# Shaping an antibody against an AbiEii/AbiGii nucleotidyl transferase

A leucine on one of the target's strands lies where the antibody's heavy and light chains meet, and both reach for it. The target is a nucleotidyl transferase of the AbiEii/AbiGii toxin family from a Chloroflexota bacterium, and the binder is an antibody Fv. All structures and binding effects here are computed estimates that experiments would have to confirm.

Target sequence: MNDKPNYERLLRLLADANVDMIVIGAVAMNMRDADFVTQDLDLCYQQSPQNAERICRALGPICQTIRSAFTDTIDLLATDPRGGNFKTDLGDIDLLVEVAGLGNYDAVSQYATLVTLEDITAQALTLDGLIKAKEAAGRSKDLVHLITLRALKEMEDKEADAEA

Starting Fv: VH: EVQLVQSGGGLVKPGGSLRLSCAASGITVGNIEMSWVRQAPGKGLEWVSVINNGGEIYYADSVKGRFTISRDNSKNTLYLQMNSLRAEDTAVYYCARVLVINSGLRMFLYWGQGTLVTVSS VL: DIQMTQSPSSLSASVGDRVTITCRASQSIGTSLNWYQQKPGKAPKLLIYAANKLLSGVPSRFSGSGSETEFTLTISSLHPDDFATYYCQQSYNGYPVTFGQGTKVEIK

The predicted pose of the binder on its target:
């Protein structure tokens, strides 16, 4: 890979800042060997004042909205059940407090494992977690994603059966 | 690909000094939590020291005041300066990248190959 | 300091055996426990984190369970590559972290 996608740079900034987060959505699918084109980074984050501050400190240098309303944005991320959506110099980021079908950060973490993408190690939804979230969401694009995810899960299950 | 390459070990007399080096590639030492862990011959693992991403430093009681952890971001290298060495400091010393999740769970994810330090008359 | 006590200190087993290793903490640590494998002359390798989560790339025959003070590492069907020493490690309340004394799994 000669160029890194902007979402990898975003993810590195957040990981280096020790943000408590779980990668979801298309990036998480790509970490599980799907091959979707995506520009956006979707994360589930642990909702607390401390973690909200870590997020805002990491993103502030690349996001004018956060810089111009730093304290208000920390309060928003720490308390609003809708989380936040931000346009940054490295692309769009969606920060979710809850994931449909899974729940909040603590519940989502039960469906997450560590994955390494290039030089970044982060928690990401497993195939089971991705399938459960996409089934709950039920949008037309989620149905398309489910075809790939179920095929990958079937392959994963066959490998596990062979090892057992 | 993350790699941690260690150097600087050897044989030293009690009271002597050594500096261990841990050169990183694939990660930036100044942005992450890095640690030293040692293992005496035939024994288990013992945590020695850590520098976190905020620059806070902690030491095991057994080495406090004698060992100094530091990093040089221009060389992407972690160091352990060991002074006033004792026979009980004889061990293989590992550097490791510490990954922190859930605001506290610390995992020693990437390890260097280890460097033997022998303190003997 | 939180003391971690492993049992047994060593065991002999055959390929295909089910192996169970126990780690006990001197106080409750929730699920803040990791398991490592170490082969002679090599650095430790993380297998399981947060008591029961398997690191990507680790064979599914490894599993972890437990919480609070009692934890187990299980190898469902021992493989030739699994003869090694295993360590638990706690990280409850930050540093100091502590390791168990190790459990050596040897070929019978």
């Amino acid at each position: 890979m000669n160029d890194k996608p902007n979402y990898e740079r975003l993810l590195r900034l957040l990981a280096d800042a020790n943000v408590d987060m779980i990668v979801i959505g298309a990036v998480a699918m790509n970490m599980r060997d799907a091959d979707f084109v995506t520009q956006d980074l979707d994360l589930c984050y642990q909702q607390s004042p401390q973690n909200a501050e870590r997020i805002c400190r990491a993103l502030g240098p690349i996001c004018q909205t956060i810089r111009s309303a730093f304290t208000d944005t920390i309060d928003l991320l720490a308390t609003d059940p809708r989380g936040g959506n931000f346009k940054t110099d490295l692309g769009d980021i969606d920060l979710l407090v809850e994931v449909a079908g899974l729940g909040n950060y603590d519940a989502v973490s039960q469906y997450a494992t560590l994955v390494t993408l290039e030089d970044i190690t982060a928690q990401a939804l497993t195939l089971d977690g991705l399938i459960k979230a996409k089934e709950a969401a039920g949008r037309s694009k989620d149905l398309v994603h489910l075809i790939t995810l179920r095929a990958l899960k079937e392959m994963e299950d066959k490998e596990a059966d062979a090892e057992a | 690909e993350v790699q941690l390459v260690q150097s600087g070990g050897g044989l030293v007399k009690p009271g002597g000094s050594l500096r261990l080096s841990c050169a990183a590639s694939g990660i930036t030492v100044g942005n992450i939590e890095m640690s030293w862990v040692r293992q005496a011959p035939g024994k288990g693992l013992e945590w020695v020291s850590v520098i976190n991403n905020g620059g806070e430093i902690y030491y095991a009681d057994s080495v406090k005041g004698r060992f100094t952890i530091s990093r040089d971001n221009s060389k992407n290298t972690l160091y352990l300066q060991m002074n006033s060495l004792r026979a009980e400091d004889t061990a293989v010393y590992y550097c490791a990248r510490v990954l922190v999740i859930n605001s506290g769970l610390r995992m020693f994810l990437y390890w260097g190959q280890g460097t033997l330090v022998t303190v003997s008359s | 300091d939180i003391q971690m006590t492993q049992s047994p200190s060593s065991l002999s087993a055959s390929v295909g055996d089910r192996v169970t290793i126990t780690c006990r903490a001197s106080q409750s640590i929730g699920t803040s426990l990791n398991w490592y494998q170490q082969k002679p002359g090599k650095a430790p390798k993380l297998l399981i984190y947060a008591a029961n989560k398997l690191l990507s790339g680790v064979p599914s025959r490894f599993s972890g369970s437990g919480s609070e003070t009692e934890f187990t590492l299980t190898i469902s069907s021992l493989h030739p590559d699994d003869f090694a020493t295993y360590y638990c490690q706690q990280s409850y309340n930050g540093y100091p972290v502590t390791f168990g004394q190790g459990t050596k799994v040897e070929i019978k």

Numbering runs sequentially along each chain. Antibody residues are marked heavy or light, and the rest belong to the target. That leucine is L114, initially touched by heavy L99 and M107 and light Y49 and L55. Nearby, CDR-H3 hydrogen-bonds to D20, R54, Y105, T121 and Q123. Each candidate is made from the best design so far, called the reference, and compared with it.

## The heavy chain's second loop

What does heavy G54L do in CDR-H2? The modelled interaction gets weaker. The glycine has no lasting contact with the target, and the leucine candidate cannot be placed reliably, so contacts offer no explanation. The starting design remains the reference.

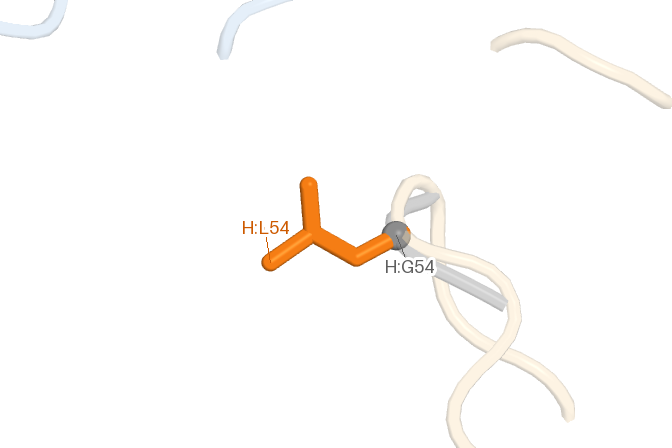
Heavy G54L is overlaid on the earlier pose, with the old side chain gray and the new one orange; target residues, blue in these close-ups, are too distant to appear. In every panel, a dashed line is a polar contact in that particular model; a bond that most other predictions lack is treated as absent in the text.

And heavy N53P, one position earlier? This candidate is predicted to bind worse and is set aside. The asparagine hydrogen-bonds to the backbone of D16, whereas the proline version has no dependable pose. Proline cannot donate a hydrogen bond and restricts the backbone, and either property could be responsible.

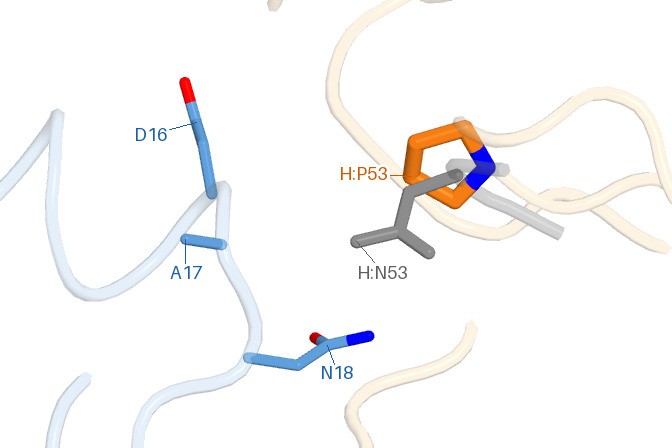
Heavy N53P is overlaid on the earlier pose beside target D16, A17 and N18.

## The heavy chain's third loop

How does heavy R106A fare? The modelled interaction gets stronger, and this candidate becomes the reference. Neither arginine nor alanine touches the target consistently, and the hydrogen bond from heavy Y110 to T121 actually disappears. The contacts do not account for the gain, though removing a long, charged side chain might help the loop settle.

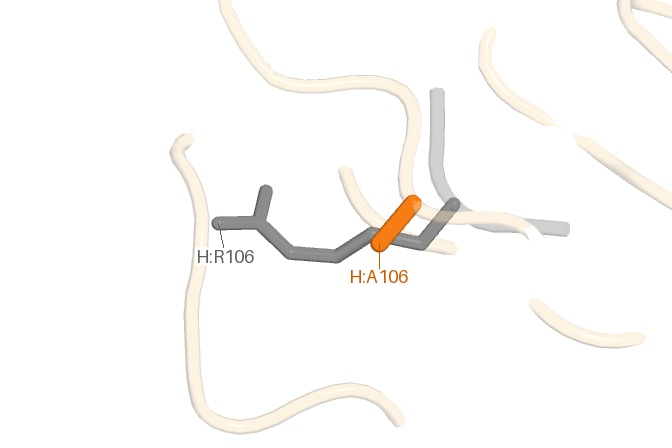
Heavy R106A is shown with no target residue near enough to draw.

What follows from the pair heavy I101L/S103N? Predicted binding is far worse, and neither edit is kept. In the reference, heavy I101 rests against Q123, while heavy S103 bonds to D20 through both backbone and side chain. With a differently branched side chain at one position and a longer one at the other, the complex becomes uncertain. We cannot divide the blame between them.

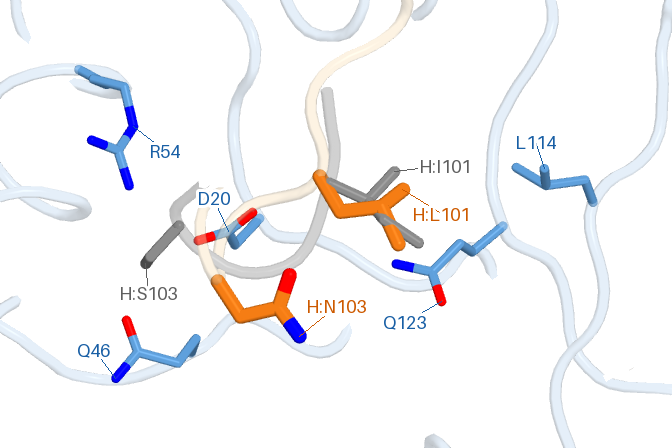
Heavy I101L/S103N is overlaid on the earlier pose among target D20, R54, L114 and Q123.

Suppose we take heavy I101M/light L55Q, reaching into CDR-L2 as well? The modelled interaction gets much weaker, so the reference stands. A flexible methionine replaces the isoleucine against Q123, and a polar glutamine replaces a leucine that only grazes L114. No trustworthy arrangement emerges, and again either edit could matter.

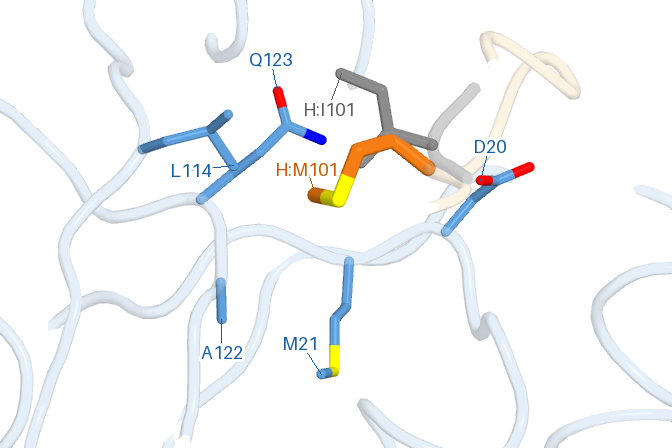
Heavy I101M is overlaid on the earlier pose near target D20, L114 and Q123.

What about heavy I101S alone? It is predicted to bind far worse and is dropped. Serine has little nonpolar surface to lay against Q123, and the pose is again unresolved. Here the loss belongs to this position alone. Since the leucine and methionine candidates also fall short, isoleucine's branched shape may matter along with its hydrophobicity, although those edits came with partners.

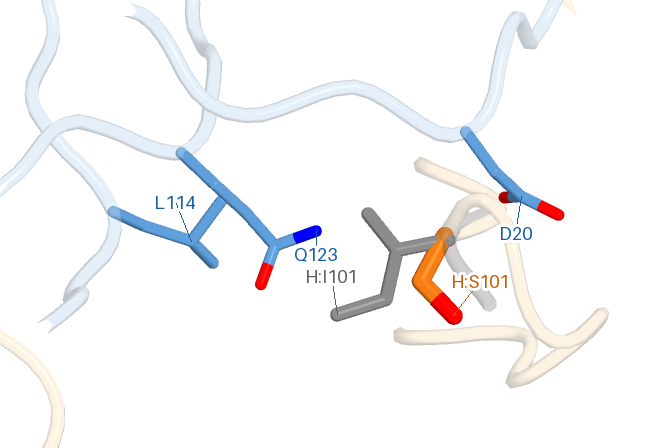
Heavy I101S is overlaid on the earlier pose near target D20, L114 and Q123.

## The heavy chain's first loop and the light chain's face

Where does heavy I27L, in CDR-H1, take us? To a stronger modelled interaction and a new reference, which retains heavy R106A. Neither isomer holds a steady contact with the target. A better fit within the antibody is conceivable, but the interface shows no cause.

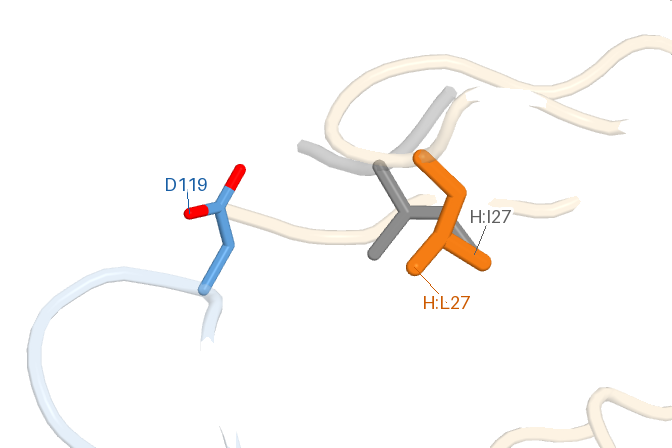
Heavy I27L is shown with target D119.

What happens with heavy M107L/light Y49G, in CDR-H3 and the light framework? The candidate is predicted to bind better, and both edits carry forward. The new leucine lies against L114 as the methionine did. The tyrosine's packing on L114 and hydrogen bond to its backbone give way to a faint touch from glycine.

Meanwhile, light K53 gains a hydrogen bond to S109 and packing against L114, and light L54 pairs backbone to backbone with L114. Heavy N31 loosens from D16, and heavy L99 from L114. Removing the ring may let CDR-L2 approach the strand, but neither edit is tested alone.

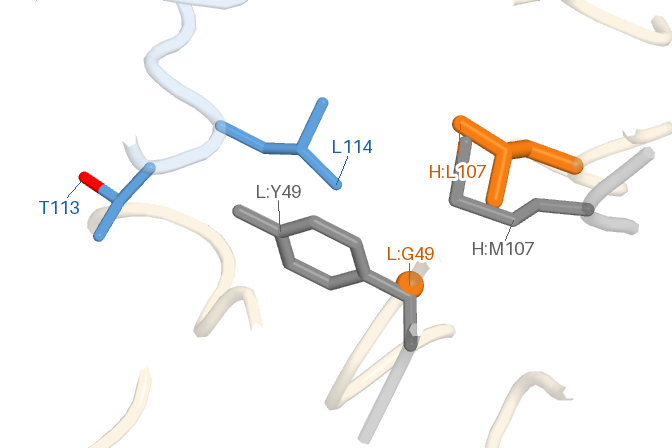
Light Y49G and heavy M107L are shown beside target T113 and L114.

Does light N52S, in CDR-L2, make a difference? The modelled interaction is essentially unchanged, so the reference keeps asparagine. Neither small polar side chain engages the target, which fits the indifference.

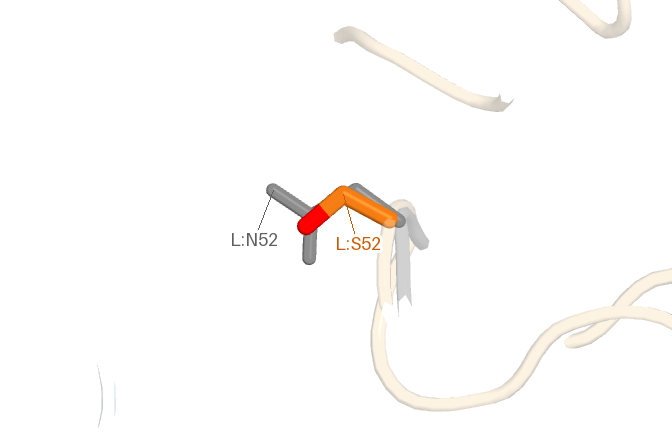
Light N52S is shown with no target residue close by.

What of its neighbor, with light K53R? Predicted binding becomes far worse, and lysine stays. It hydrogen-bonds to S109 and the backbones of S109 and A112, while lying along L114 and Q123. Arginine keeps only the bond to the S109 backbone. Both are positive, so the likely problem is that arginine's broad, flat tip cannot fit where the compact amine does.

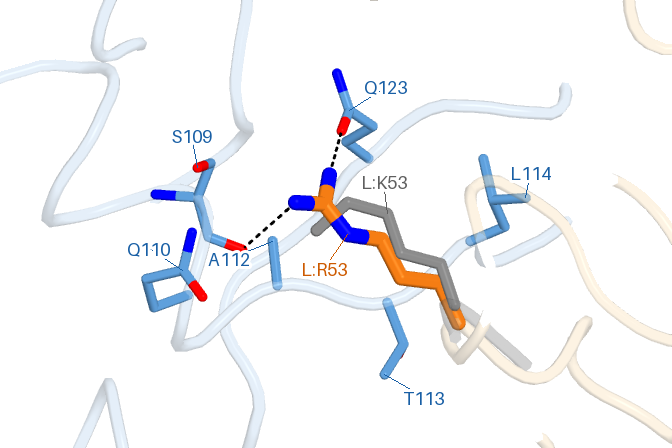
Light K53R is shown among target S109, A112, L114 and Q123.

How does heavy N31R/light L54F compare, with edits in CDR-H1 and CDR-L2? Its modelled interaction is much weaker, and it goes no further. Arginine merely brushes D16, as asparagine did, so the opposite charges yield no salt bridge. Phenylalanine preserves the backbone bond to L114, but light K53 loses a hydrogen bond to S109. That disturbance may contribute, though we cannot assign it to either edit.

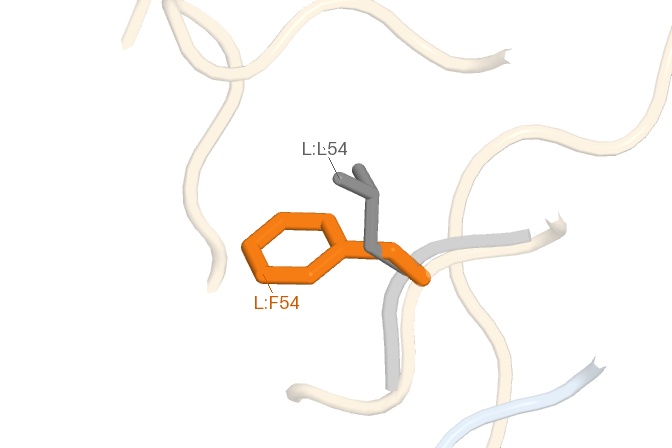
Light L54F is shown without any target residue in drawing range.

What comes of light Y92G, in CDR-L3? The candidate is predicted to bind about equally well, and the reference is unchanged. Neither tyrosine nor glycine makes a persistent target contact, so the ring appears to contribute little.

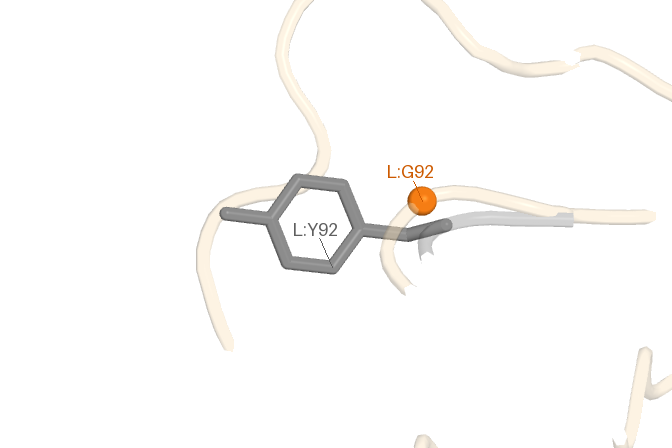
Light Y92G is shown, with the target too distant to draw.

## The loops around N18 and D20

What do we get from heavy G54L/heavy N102D/light S32Y, spread over CDR-H2, CDR-H3 and CDR-L1? The modelled interaction gets stronger, and all three enter the reference. Heavy 54 and light 32 have no steady target contact before or after. The aspartate keeps asparagine's hydrogen bonds to Y105 and Q123 and its backbone bond to D20, despite bringing a negative charge close to D20.

Elsewhere, heavy N53 bonds to N18 and light K53 to Q123, while the bonds from light K53 to the A112 backbone and from light L54 to L114 vanish. No single edit can claim the gain. Heavy G54L was unfavorable alone in the starting design, so its effect may depend on context, or its partners may outweigh it.

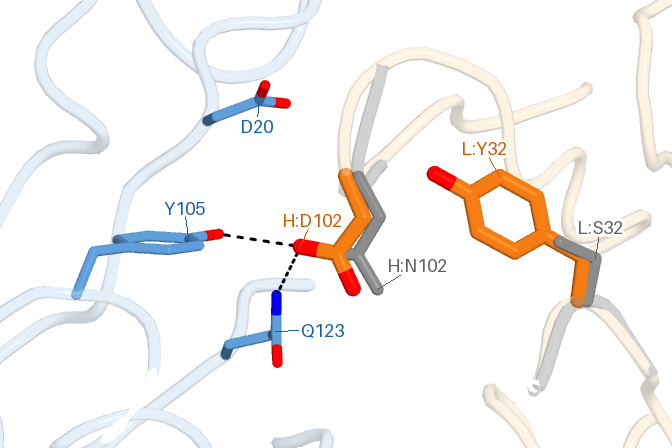
Heavy N102D and light S32Y are shown with target D20, Y105 and Q123.

What does the same swap do in CDR-H2, as heavy N52D? Predicted binding stays roughly level, and the edit is not adopted. Neither residue has a regular partner on the target, so the new charge seems to have little to act on.

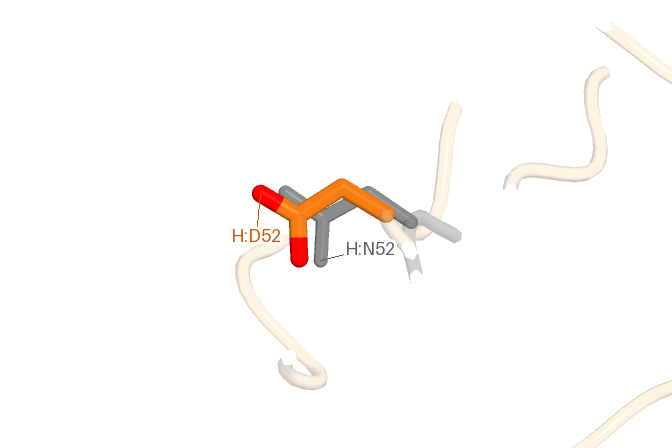
Heavy N52D is shown with no target residue nearby.

And if we try heavy D102G in CDR-H3? The modelled interaction gets much weaker, leaving aspartate in place. Glycine retains the backbone bond to D20 and removes the like charge, but gives up the bonds to Y105 and Q123. Heavy S103 also loses its side-chain bond to D20, and light K53 its bond to Q123. This network, which asparagine also supports, appears to be worth more than relief from repulsion.

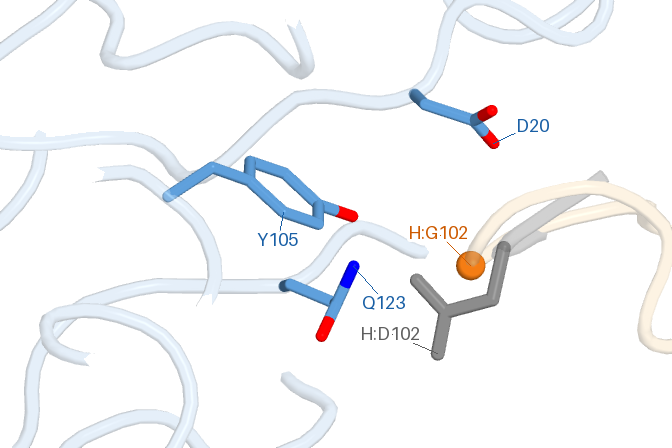
Heavy D102G is shown beside target D20, Y105 and Q123.

## The whole interface

The best design carries heavy I27L/G54L/N102D/R106A/M107L and light S32Y/Y49G. It is predicted to bind far better than the start, with a confidently modelled interface.

Final Fv: VH: EVQLVQSGGGLVKPGGSLRLSCAASGLTVGNIEMSWVRQAPGKGLEWVSVINNLGEIYYADSVKGRFTISRDNSKNTLYLQMNSLRAEDTAVYYCARVLVIDSGLALFLYWGQGTLVTVSS VL: DIQMTQSPSSLSASVGDRVTITCRASQSIGTYLNWYQQKPGKAPKLLIGAANKLLSGVPSRFSGSGSETEFTLTISSLHPDDFATYYCQQSYNGYPVTFGQGTKVEIK

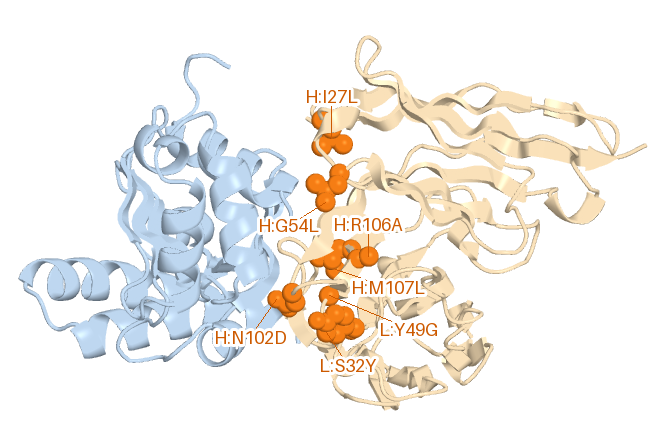
The final complex shows the target in pale blue, the binder in pale orange and the side chains that differ from the start as orange spheres.

So what does this target want? The predictions favor a CDR-H3 with isoleucine at heavy 101 against Q123, and a hydrogen-bonding aspartate or asparagine at heavy 102 for Y105 and Q123. Serine at heavy 103 meets D20, and asparagine at heavy 53 meets N18. From the light side, they favor lysine at 53, bridging S109 and Q123.

Nonpolar side chains cover the strands: heavy L107 and light L55 on L114, with room left by light G49, and heavy L99 and L109 on T121. The final model also pairs heavy R97 with D16 in a salt bridge, light S56 with the L114 and T116 backbones, and light S60 with E163, though no edit tests these.

The predictions argue against proline at heavy 53, serine at heavy 101, glycine at heavy 102 and arginine at light 53. At the center of this site, they reward exact shape and well-placed hydrogen bonds, and matching charge or hydrophobicity alone does not seem enough.